Point mutations in a minibinder against a Planctomycetota sigma subunit

The target was RNA polymerase subunit sigma from Planctomycetota, possibly a single domain of it.

Target sequence: MADELIVRLVLRAQAGDRAAFNELAVEFRPMVMGTIQRRIRNTSEAEEVSQDVFLRAFRKLFQLQQPETFPSWLQQIADRLALNRIQRQPRERMIDGDCLESVDQPTEQPLTQLLREEEAEQLHECLKLLPELDRSTLWAFYFEGCSLLEMAEQFDRPVGTIKRRLHTARGRLRDVINGLQPA

Starting minibinder sequence: MSPESFVMPMMDAMLRGLSRRGESSEEIDRKARARFLYLVASLGIDDESADRLWRRLERRLRERR

Here is the predicted structure of the unmutated complex.
Amino acid sequence: MADELIVRLVLRAQAGDRAAFNELAVEFRPMVMGTIQRRIRNTSEAEEVSQDVFLRAFRKLFQLQQPETFPSWLQQIADRLALNRIQRQPRERMIDGDCLESVDQPTEQPLTQLLREEEAEQLHECLKLLPELDRSTLWAFYFEGCSLLEMAEQFDRPVGTIKRRLHTARGRLRDVINGLQPA
Amino acid sequence: MSPESFVMPMMDAMLRGLSRRGESSEEIDRKARARFLYLVASLGIDDESADRLWRRLERRLRERR
């Protein structure tokens, strides 16, 4: 197995290719199970933790800045979740309070529409506070729906640079949002 | 005002942008989910809040079919 294949699969999964992530999951499931079973000997319980490991890995994959470190990064998640399972109470408190059924269909009441419009206006105000490069980077990705490859061409920069700019711009957006809170 | 209140407005805008580009429903679904995860992690949104927002995103995606 070439590290190059792992890197390519991680990059594809980071771009939203679910099949690429499934290939990573199949390849690394034995390592994840081995890590979990150092703490949890019950196979059925370890399998439940393993499913949670891959779900969380999928949700956090874009945080991985160096794709070649995916195996050790995944192992850290597995170890943390296995430890949490040992320490956690058996009864999961909020399984699905009233979240099992969302009876709220998109009935556009005036108040609901107004709140949505206010949130959109606040977002645009925060974007105006960003440096132009950060704002244009977020705009291309989130508002225009451009791919990383299209952005690389549009901004005349390698894809890796575009990923770094997106990461930085999102962090600065968070800072702008937090800076608007009262002291 | 909290970082999580900006997630759905950005996702709604992104869904409109992807739709304008003519991508299939499956491609829109895949890209929207990946970009949602980038956004919530970068904004520092905790797992519980991200799960609630994820369910809202799933409703948006289902309604667009």
């Amino acid at each position: 197995m070439a590290d190059e294949l792992i890197v390519r699969l991680v990059l594809r999964a980071q771009a939203g290719d679910r099949a690429a992530f499934n290939e990573l999951a199949v390849e690394f499931r034995p390592m994840v199970m081995g890590t979990i079973q150092r703490r949890i000997r019950n196979t059925s319980e370890a399998e439940e933790v393993s499913q949670d490991v891959f779900l969380r890995a999928f949700r956090k994959l874009f945080q991985l800045q160096q794709p070649e470190t995916f195996p050790s990064w995944l192992q850290q998640i597995a170890d943390r979740l296995a430890l949490n399972r040992i320490q956690r109470q058996p009864r999961e408190r909020m399984i699905d309070g009233d979240c099992l059924e969302s009876v709220d269909q998109p009935t556009e009441q005036p108040l609901t529409q107004l709140l949505r419009e206010e949130e959109a206006e606040q977002l645009h105000e925060c974007l105006k506070l960003l440096p132009e490069l950060d704002r244009s980077t977020l705009w291309a990705f989130y508002f225009e729906g451009c791919s990383l490859l299209e952005m690389a061409e549009q901004f005349d920069r390698p894809v890796g640079t575009i990923k770094r700019r997106l990461h930085t711009a999102r962090g600065r957006l968070r800072d702008v949002i937090n800076g608007l809170q009262p002291a | 005002m909290s970082p999580e209140s900006f997630v759905m407005p950005m996702m709604d805008a992104m869904l409109r942008g992807l739709s304008r580009r003519g991508e299939s429903s499956e491609e829109i679904d895949r890209k929207a989910r990946a970009r949602f995860l980038y956004l919530v992690a970068s904004l520092g949104i905790d797992d519980e809040s991200a799960d609630r927002l994820w369910r809202r995103l799933e409703r948006r995606l289902r309604e667009r079919r």

All structures and effects described here were computed by a model that predicts and assesses the interface, and none was measured.

The first trial introduced A13V into the starting design and was predicted to impair binding. A13, in the binder's first helix, had rested against target F143. With valine there, the model could no longer place the binder with confidence. Valine branches close to the backbone and suits a helix less well than alanine, so either crowding or a less stable helix may have been responsible. The starting design remained the current lead.

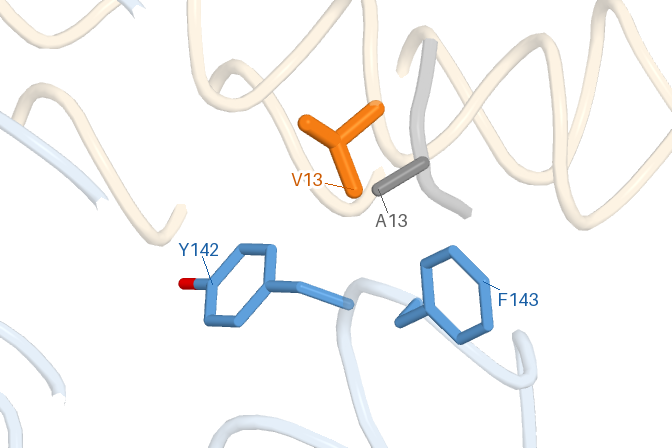
A13V beside target Y142 and F143, with the old side chain in gray, the new one in orange and target residues in blue. These views use one predicted model apiece and draw its polar contacts as dashes; only those that persist from model to model count as bonds in the text.

With L43V, the modelled interaction became weaker. L43, in the binder's second helix, had lain against target R174, and the variant yielded no reliable pose. The shorter valine plausibly could not reach as far along the arginine, although no new contacts were available to confirm this. Leucine was retained.

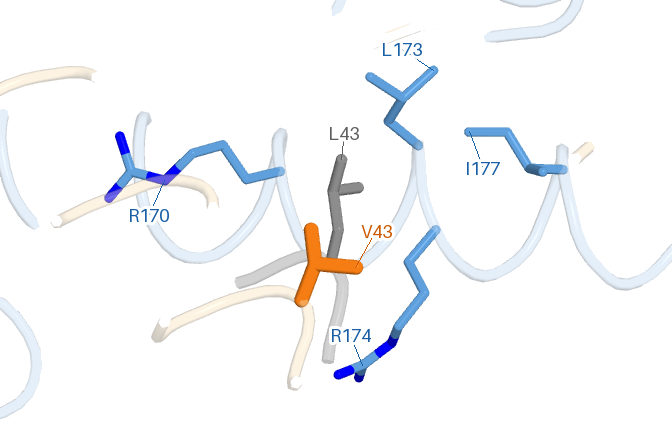
L43V, with the variant laid onto the earlier design's pose, near target R170, L173, R174 and I177.

F6W made the design far less likely to bind, by the model. The phenylalanine, in the binder's first helix, had nestled among target Q122, L123, C126 and I177, a largely nonpolar patch. Its replacement left the binder's position uncertain, which suggested that the site accommodated a phenyl ring but not the larger indole. The mutation was discarded.

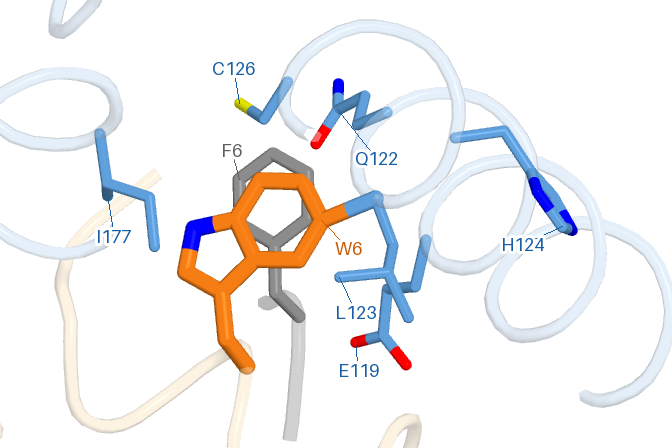
F6W among target E119, Q122, L123, H124, C126 and I177.

The fourth trial, L37M, left predicted binding about the same. From the binder's second helix, L37 had touched target R59 and F62, whereas methionine found no consistent partner. These contacts apparently contributed little, and the current lead was unchanged.

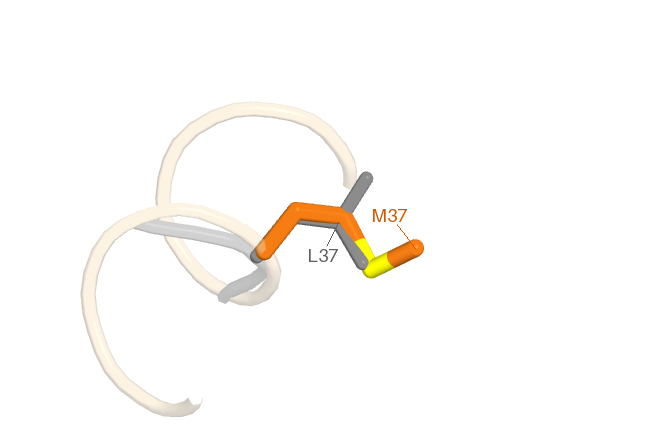
L37M, with the old binder laid onto the new pose and no target residue close enough to be drawn.

R59V, in the binder's third helix, brought neither a predicted gain nor a loss. Neither arginine nor valine made lasting contact with the target, which probably explained why removing a positive charge here mattered so little. The mutation was not carried forward.

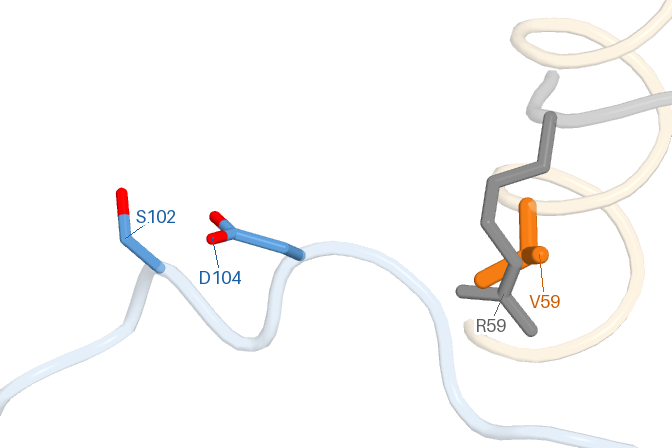
R59V in the binder, shown with target S102 and D104.

After R30N, the modelled interaction was about as strong as before. R30, in the binder's second helix, had leaned on target G16, while the shorter asparagine only grazed target G16 and R18. A backbone hydrogen bond between binder S42 and target R174 also disappeared. Neither lost contact seemed essential, and the starting design was kept.

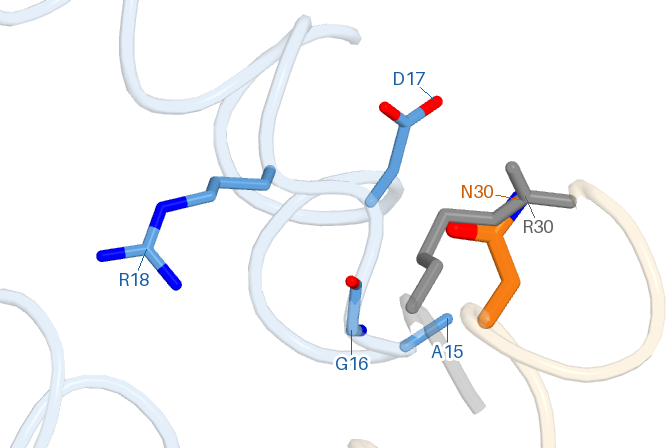
R30N next to target A15, G16, D17 and R18.

The seventh trial, Y38D, was predicted to improve binding. The tyrosine, in the binder's second helix, had packed against target F62; in the shifted pose, the aspartate lay at the edge of contact with target R170. Binder S5 gained a contact with target E119, and binder S42 lost its backbone hydrogen bond to target R174. A negative charge near the arginine may have helped, or removing the ring may have let the binder settle differently, but so faint a contact could not establish the cause. The Y38D variant became the current lead.

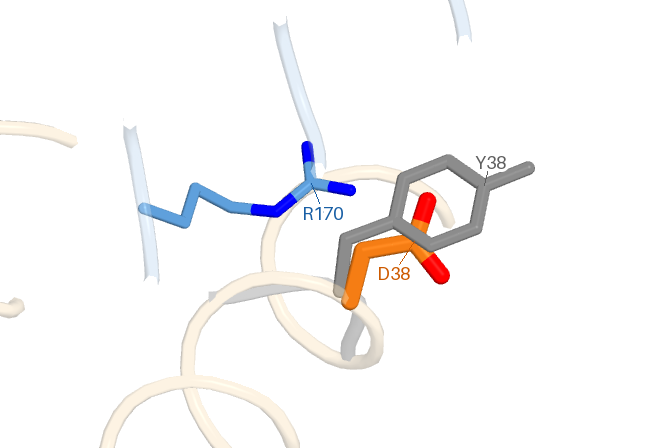
Y38D near target R170, with the old binder laid onto the new pose.

On this background, S5G made no appreciable difference to predicted binding. Serine, early in the binder's first helix, had rested on target E119, which glycine scarcely reached. The pose moved, and binder M1 lost its backbone hydrogen bond to target Q181. Both contacts appeared dispensable, and the mutation was not adopted.

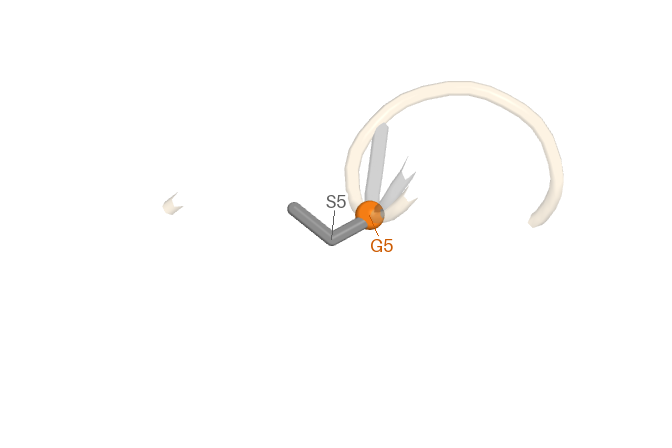
S5G, with the old binder superimposed on the new pose and no target residue near enough to show.

R35Q resulted in a predicted loss of binding. From the binder's second helix, R35 had packed against target F141 and formed hydrogen bonds to the backbone of target F141 and C146. Glutamine kept the packing but bonded to target R170 instead. As the pose shifted, binder S42 lost its own hydrogen bond to that arginine, and binder S5 left target E119. The length and hydrogen-bond donors of R35 probably anchored the helix to the target backbone in a way that glutamine could not. Arginine stayed in place.

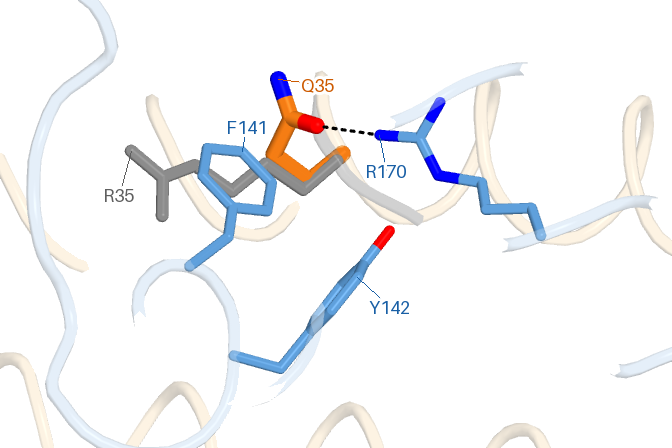
R35Q with target F141, Y142 and R170, the old binder laid onto the new pose.

In the tenth trial, M1I left the design about as likely to bind, by the model. The methionine, in the binder's N-terminal loop, had contacted target Q122 and L180 and made a backbone hydrogen bond to target Q181. Isoleucine merely brushed target Q122 and I177. In the altered pose, binder L39 packed against target R170, and binder R55 formed a salt bridge with target D52. Either these contacts offset the losses or the terminus mattered little. The current lead was retained.

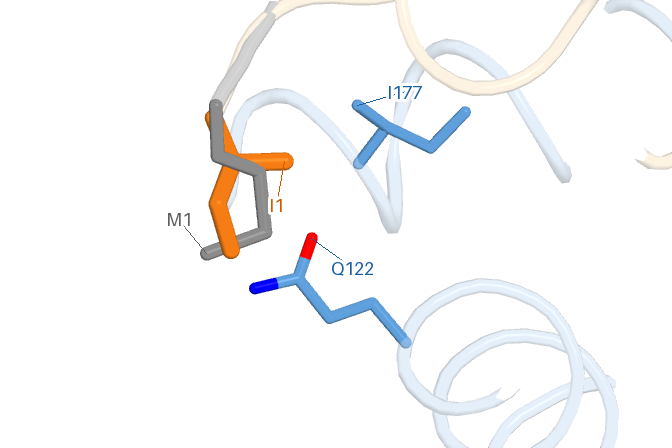
M1I near target Q122 and I177, with the old binder overlaid on the new pose.

S5A was predicted to be roughly neutral. The binder moved, and its contact with target E119 dwindled to a light touch. Together with S5G, this suggested that the serine hydroxyl was unnecessary, and that the S5 contact gained with Y38D was unlikely to explain that mutation's benefit. Serine was kept.

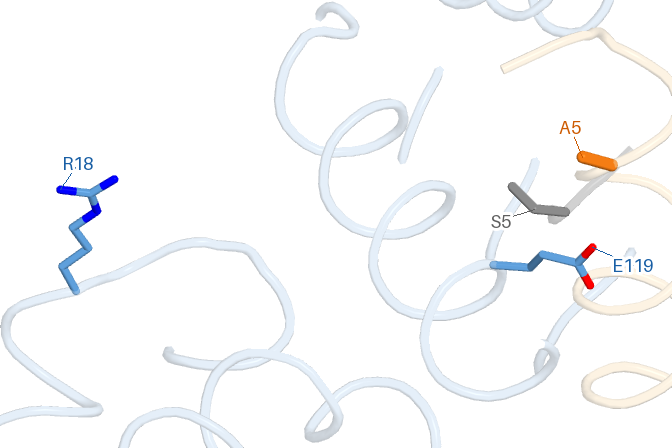
S5A shown with target R18 and E119.

The modelled interaction weakened with A13T. Threonine lay against target F143 just as alanine had, so the contacts alone did not explain the result. Threonine and valine are both larger than alanine and branched at the beta carbon, however, and both were unfavorable here. The position therefore seemed to prefer a small, helix-forming residue, and A13 was retained.

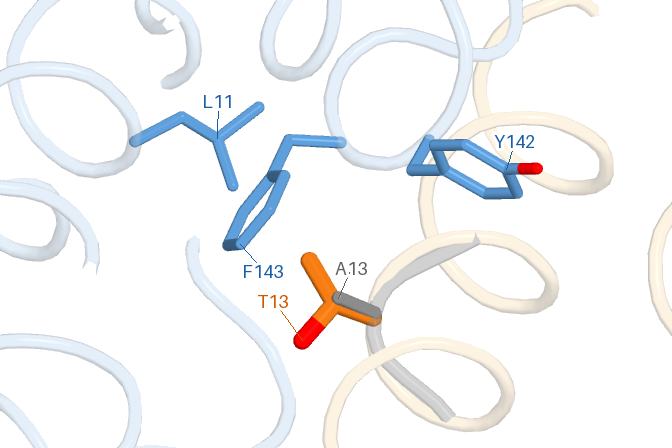
A13T with target L11, Y142 and F143, the old binder laid onto the new pose.

The thirteenth trial, M14N, produced a large predicted gain in binding. M14, in the binder's first helix, had packed against target Y142, and their backbones shared a hydrogen bond. Asparagine preserved both interactions and added side-chain hydrogen bonds to the backbone of target F141 and Y142. The pose also changed, with binder M10 exchanging target L173 for target F143. An amide is well suited to exposed backbone, but this comparison could not separate the new bonds from the removal of methionine or the movement of the binder. The M14N/Y38D design became the current lead.

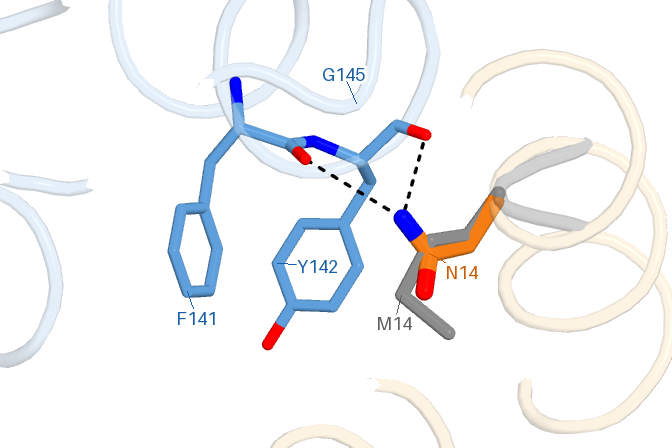
M14N beside target F141, Y142 and G145, with the old binder laid onto the new pose.

With S19A, the strength of the modelled interaction hardly changed. Although the pose shifted, this position in the binder's first helix had no persistent target partner as either serine or alanine, consistent with a minor role. The mutation was set aside.

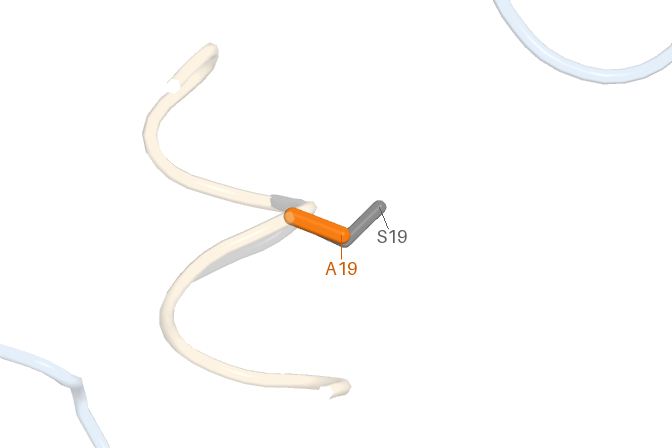
S19A, with the old binder overlaid on the new pose and no target residue within drawing range.

M10Y was predicted to impair binding severely. M10, in the binder's first helix, had fitted among target L123, Y142 and F143. Tyrosine kept these neighbors and also reached target L173. In the rearranged complex, binder L37 met target R59, and binder D47 formed salt bridges with target R59 and K60. The added contacts thus gave a misleading picture. A rigid ring with a polar hydroxyl may have fitted this hydrophobic site poorly, where flexible methionine could adapt to it. The mutation was rejected.

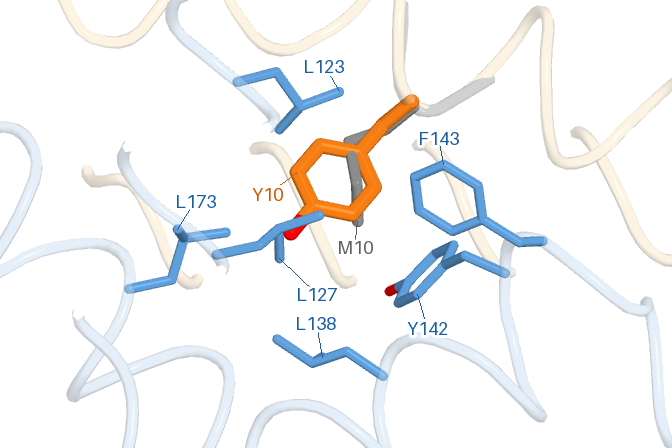
M10Y among target L123, L127, L138, Y142, F143 and L173, with the old binder laid onto the new pose.

The sixteenth trial, N14L, left predicted binding essentially level with that of the current lead. Leucine retained the packing and the backbone-to-backbone bond with target Y142 but could not make the side-chain hydrogen bonds of asparagine. The pose shifted, separating binder M10 from target F143 and binder R21 from target C146. Since these losses were tolerated, the amide's bonds were probably not the whole reason for the gain from M14N. Asparagine and leucine are similar in shape and shorter than methionine, so fit may have mattered more than polarity. N14 was kept.

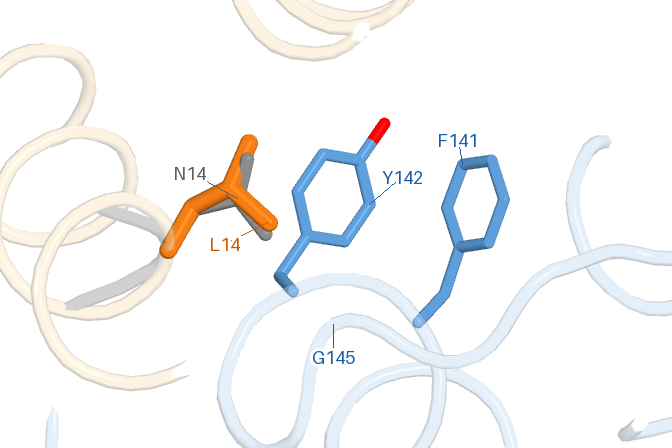
N14L beside target F141, Y142 and G145, with the old binder superimposed on the new pose.

By the model, S25D made the design neither more nor less likely to bind. The pose moved, but neither residue at this site in the binder's second helix engaged the target steadily, so the added charge presumably had no partner there. The current lead stood.

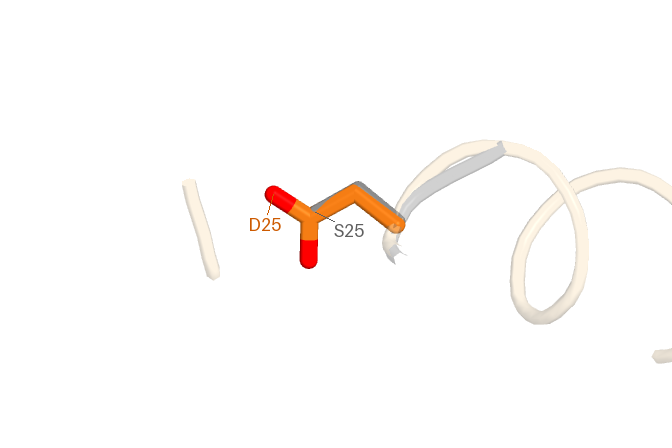
S25D, with the old binder laid onto the new pose and no target residue close enough to appear.

E27D had no clear effect on predicted binding. The mutation shortened an acidic side chain in the binder's second helix while preserving its charge, and there was no sustained target contact before or after. It was not carried forward.

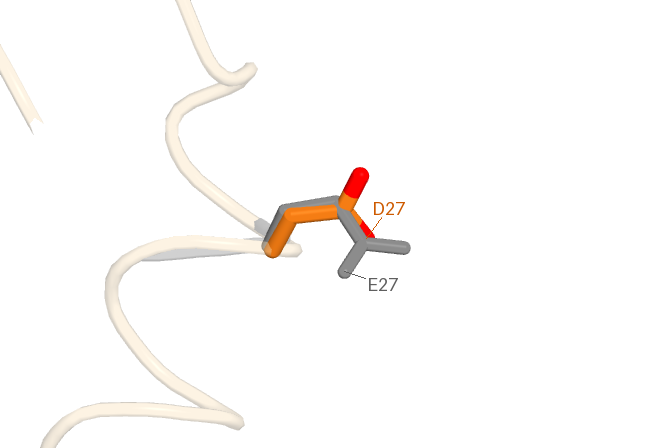
E27D, with the old binder overlaid on the new pose and no target residue near enough to be drawn.

The best design overall carried M14N/Y38D. By the model, it was far more likely to bind than the starting design, and its interface was predicted with confidence.

Final minibinder sequence: MSPESFVMPMMDANLRGLSRRGESSEEIDRKARARFLDLVASLGIDDESADRLWRRLERRLRERR

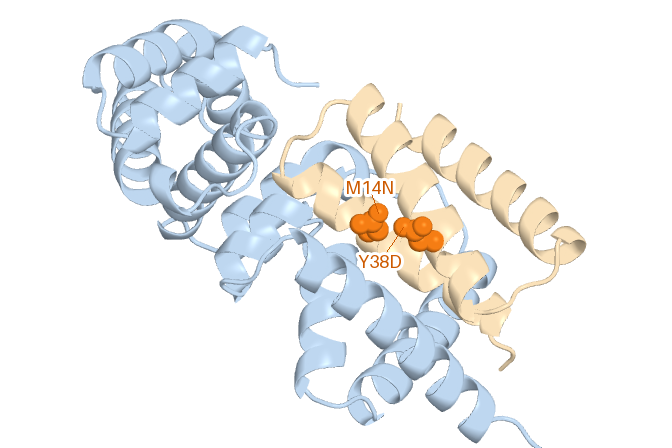
The whole final complex, with the target in pale blue, the binder in pale orange and the side chains changed by M14N/Y38D as orange spheres.

Taken together, the predictions favored a first helix whose side chains closely matched the target's nonpolar surface. This meant phenylalanine at binder position 6 against target Q122, L123, C126 and I177, flexible methionine at position 10 against target L123, Y142 and F143, and small alanine at position 13 against target F143. At position 14, beside target Y142, asparagine was strongly preferred to methionine, and the similarly shaped leucine served about as well. Binder R20 and R21 bonded to the neighboring target backbone, with R21 also pairing with target E150, although neither was tested.

In the second helix, the predictions favored arginine at binder position 35 to reach the backbone of target F141 and C146, aspartate over tyrosine at position 38 near target R170, and leucine at position 43 against target R174. The mutations tried at binder positions 1, 5, 19, 25, 27, 30, 37 and 59 made little difference. The changes to avoid, according to the model, were bulkier aromatic side chains at positions 6 and 10, beta-branched residues at positions 13 and 43, and a shorter, neutral replacement for the arginine at position 35.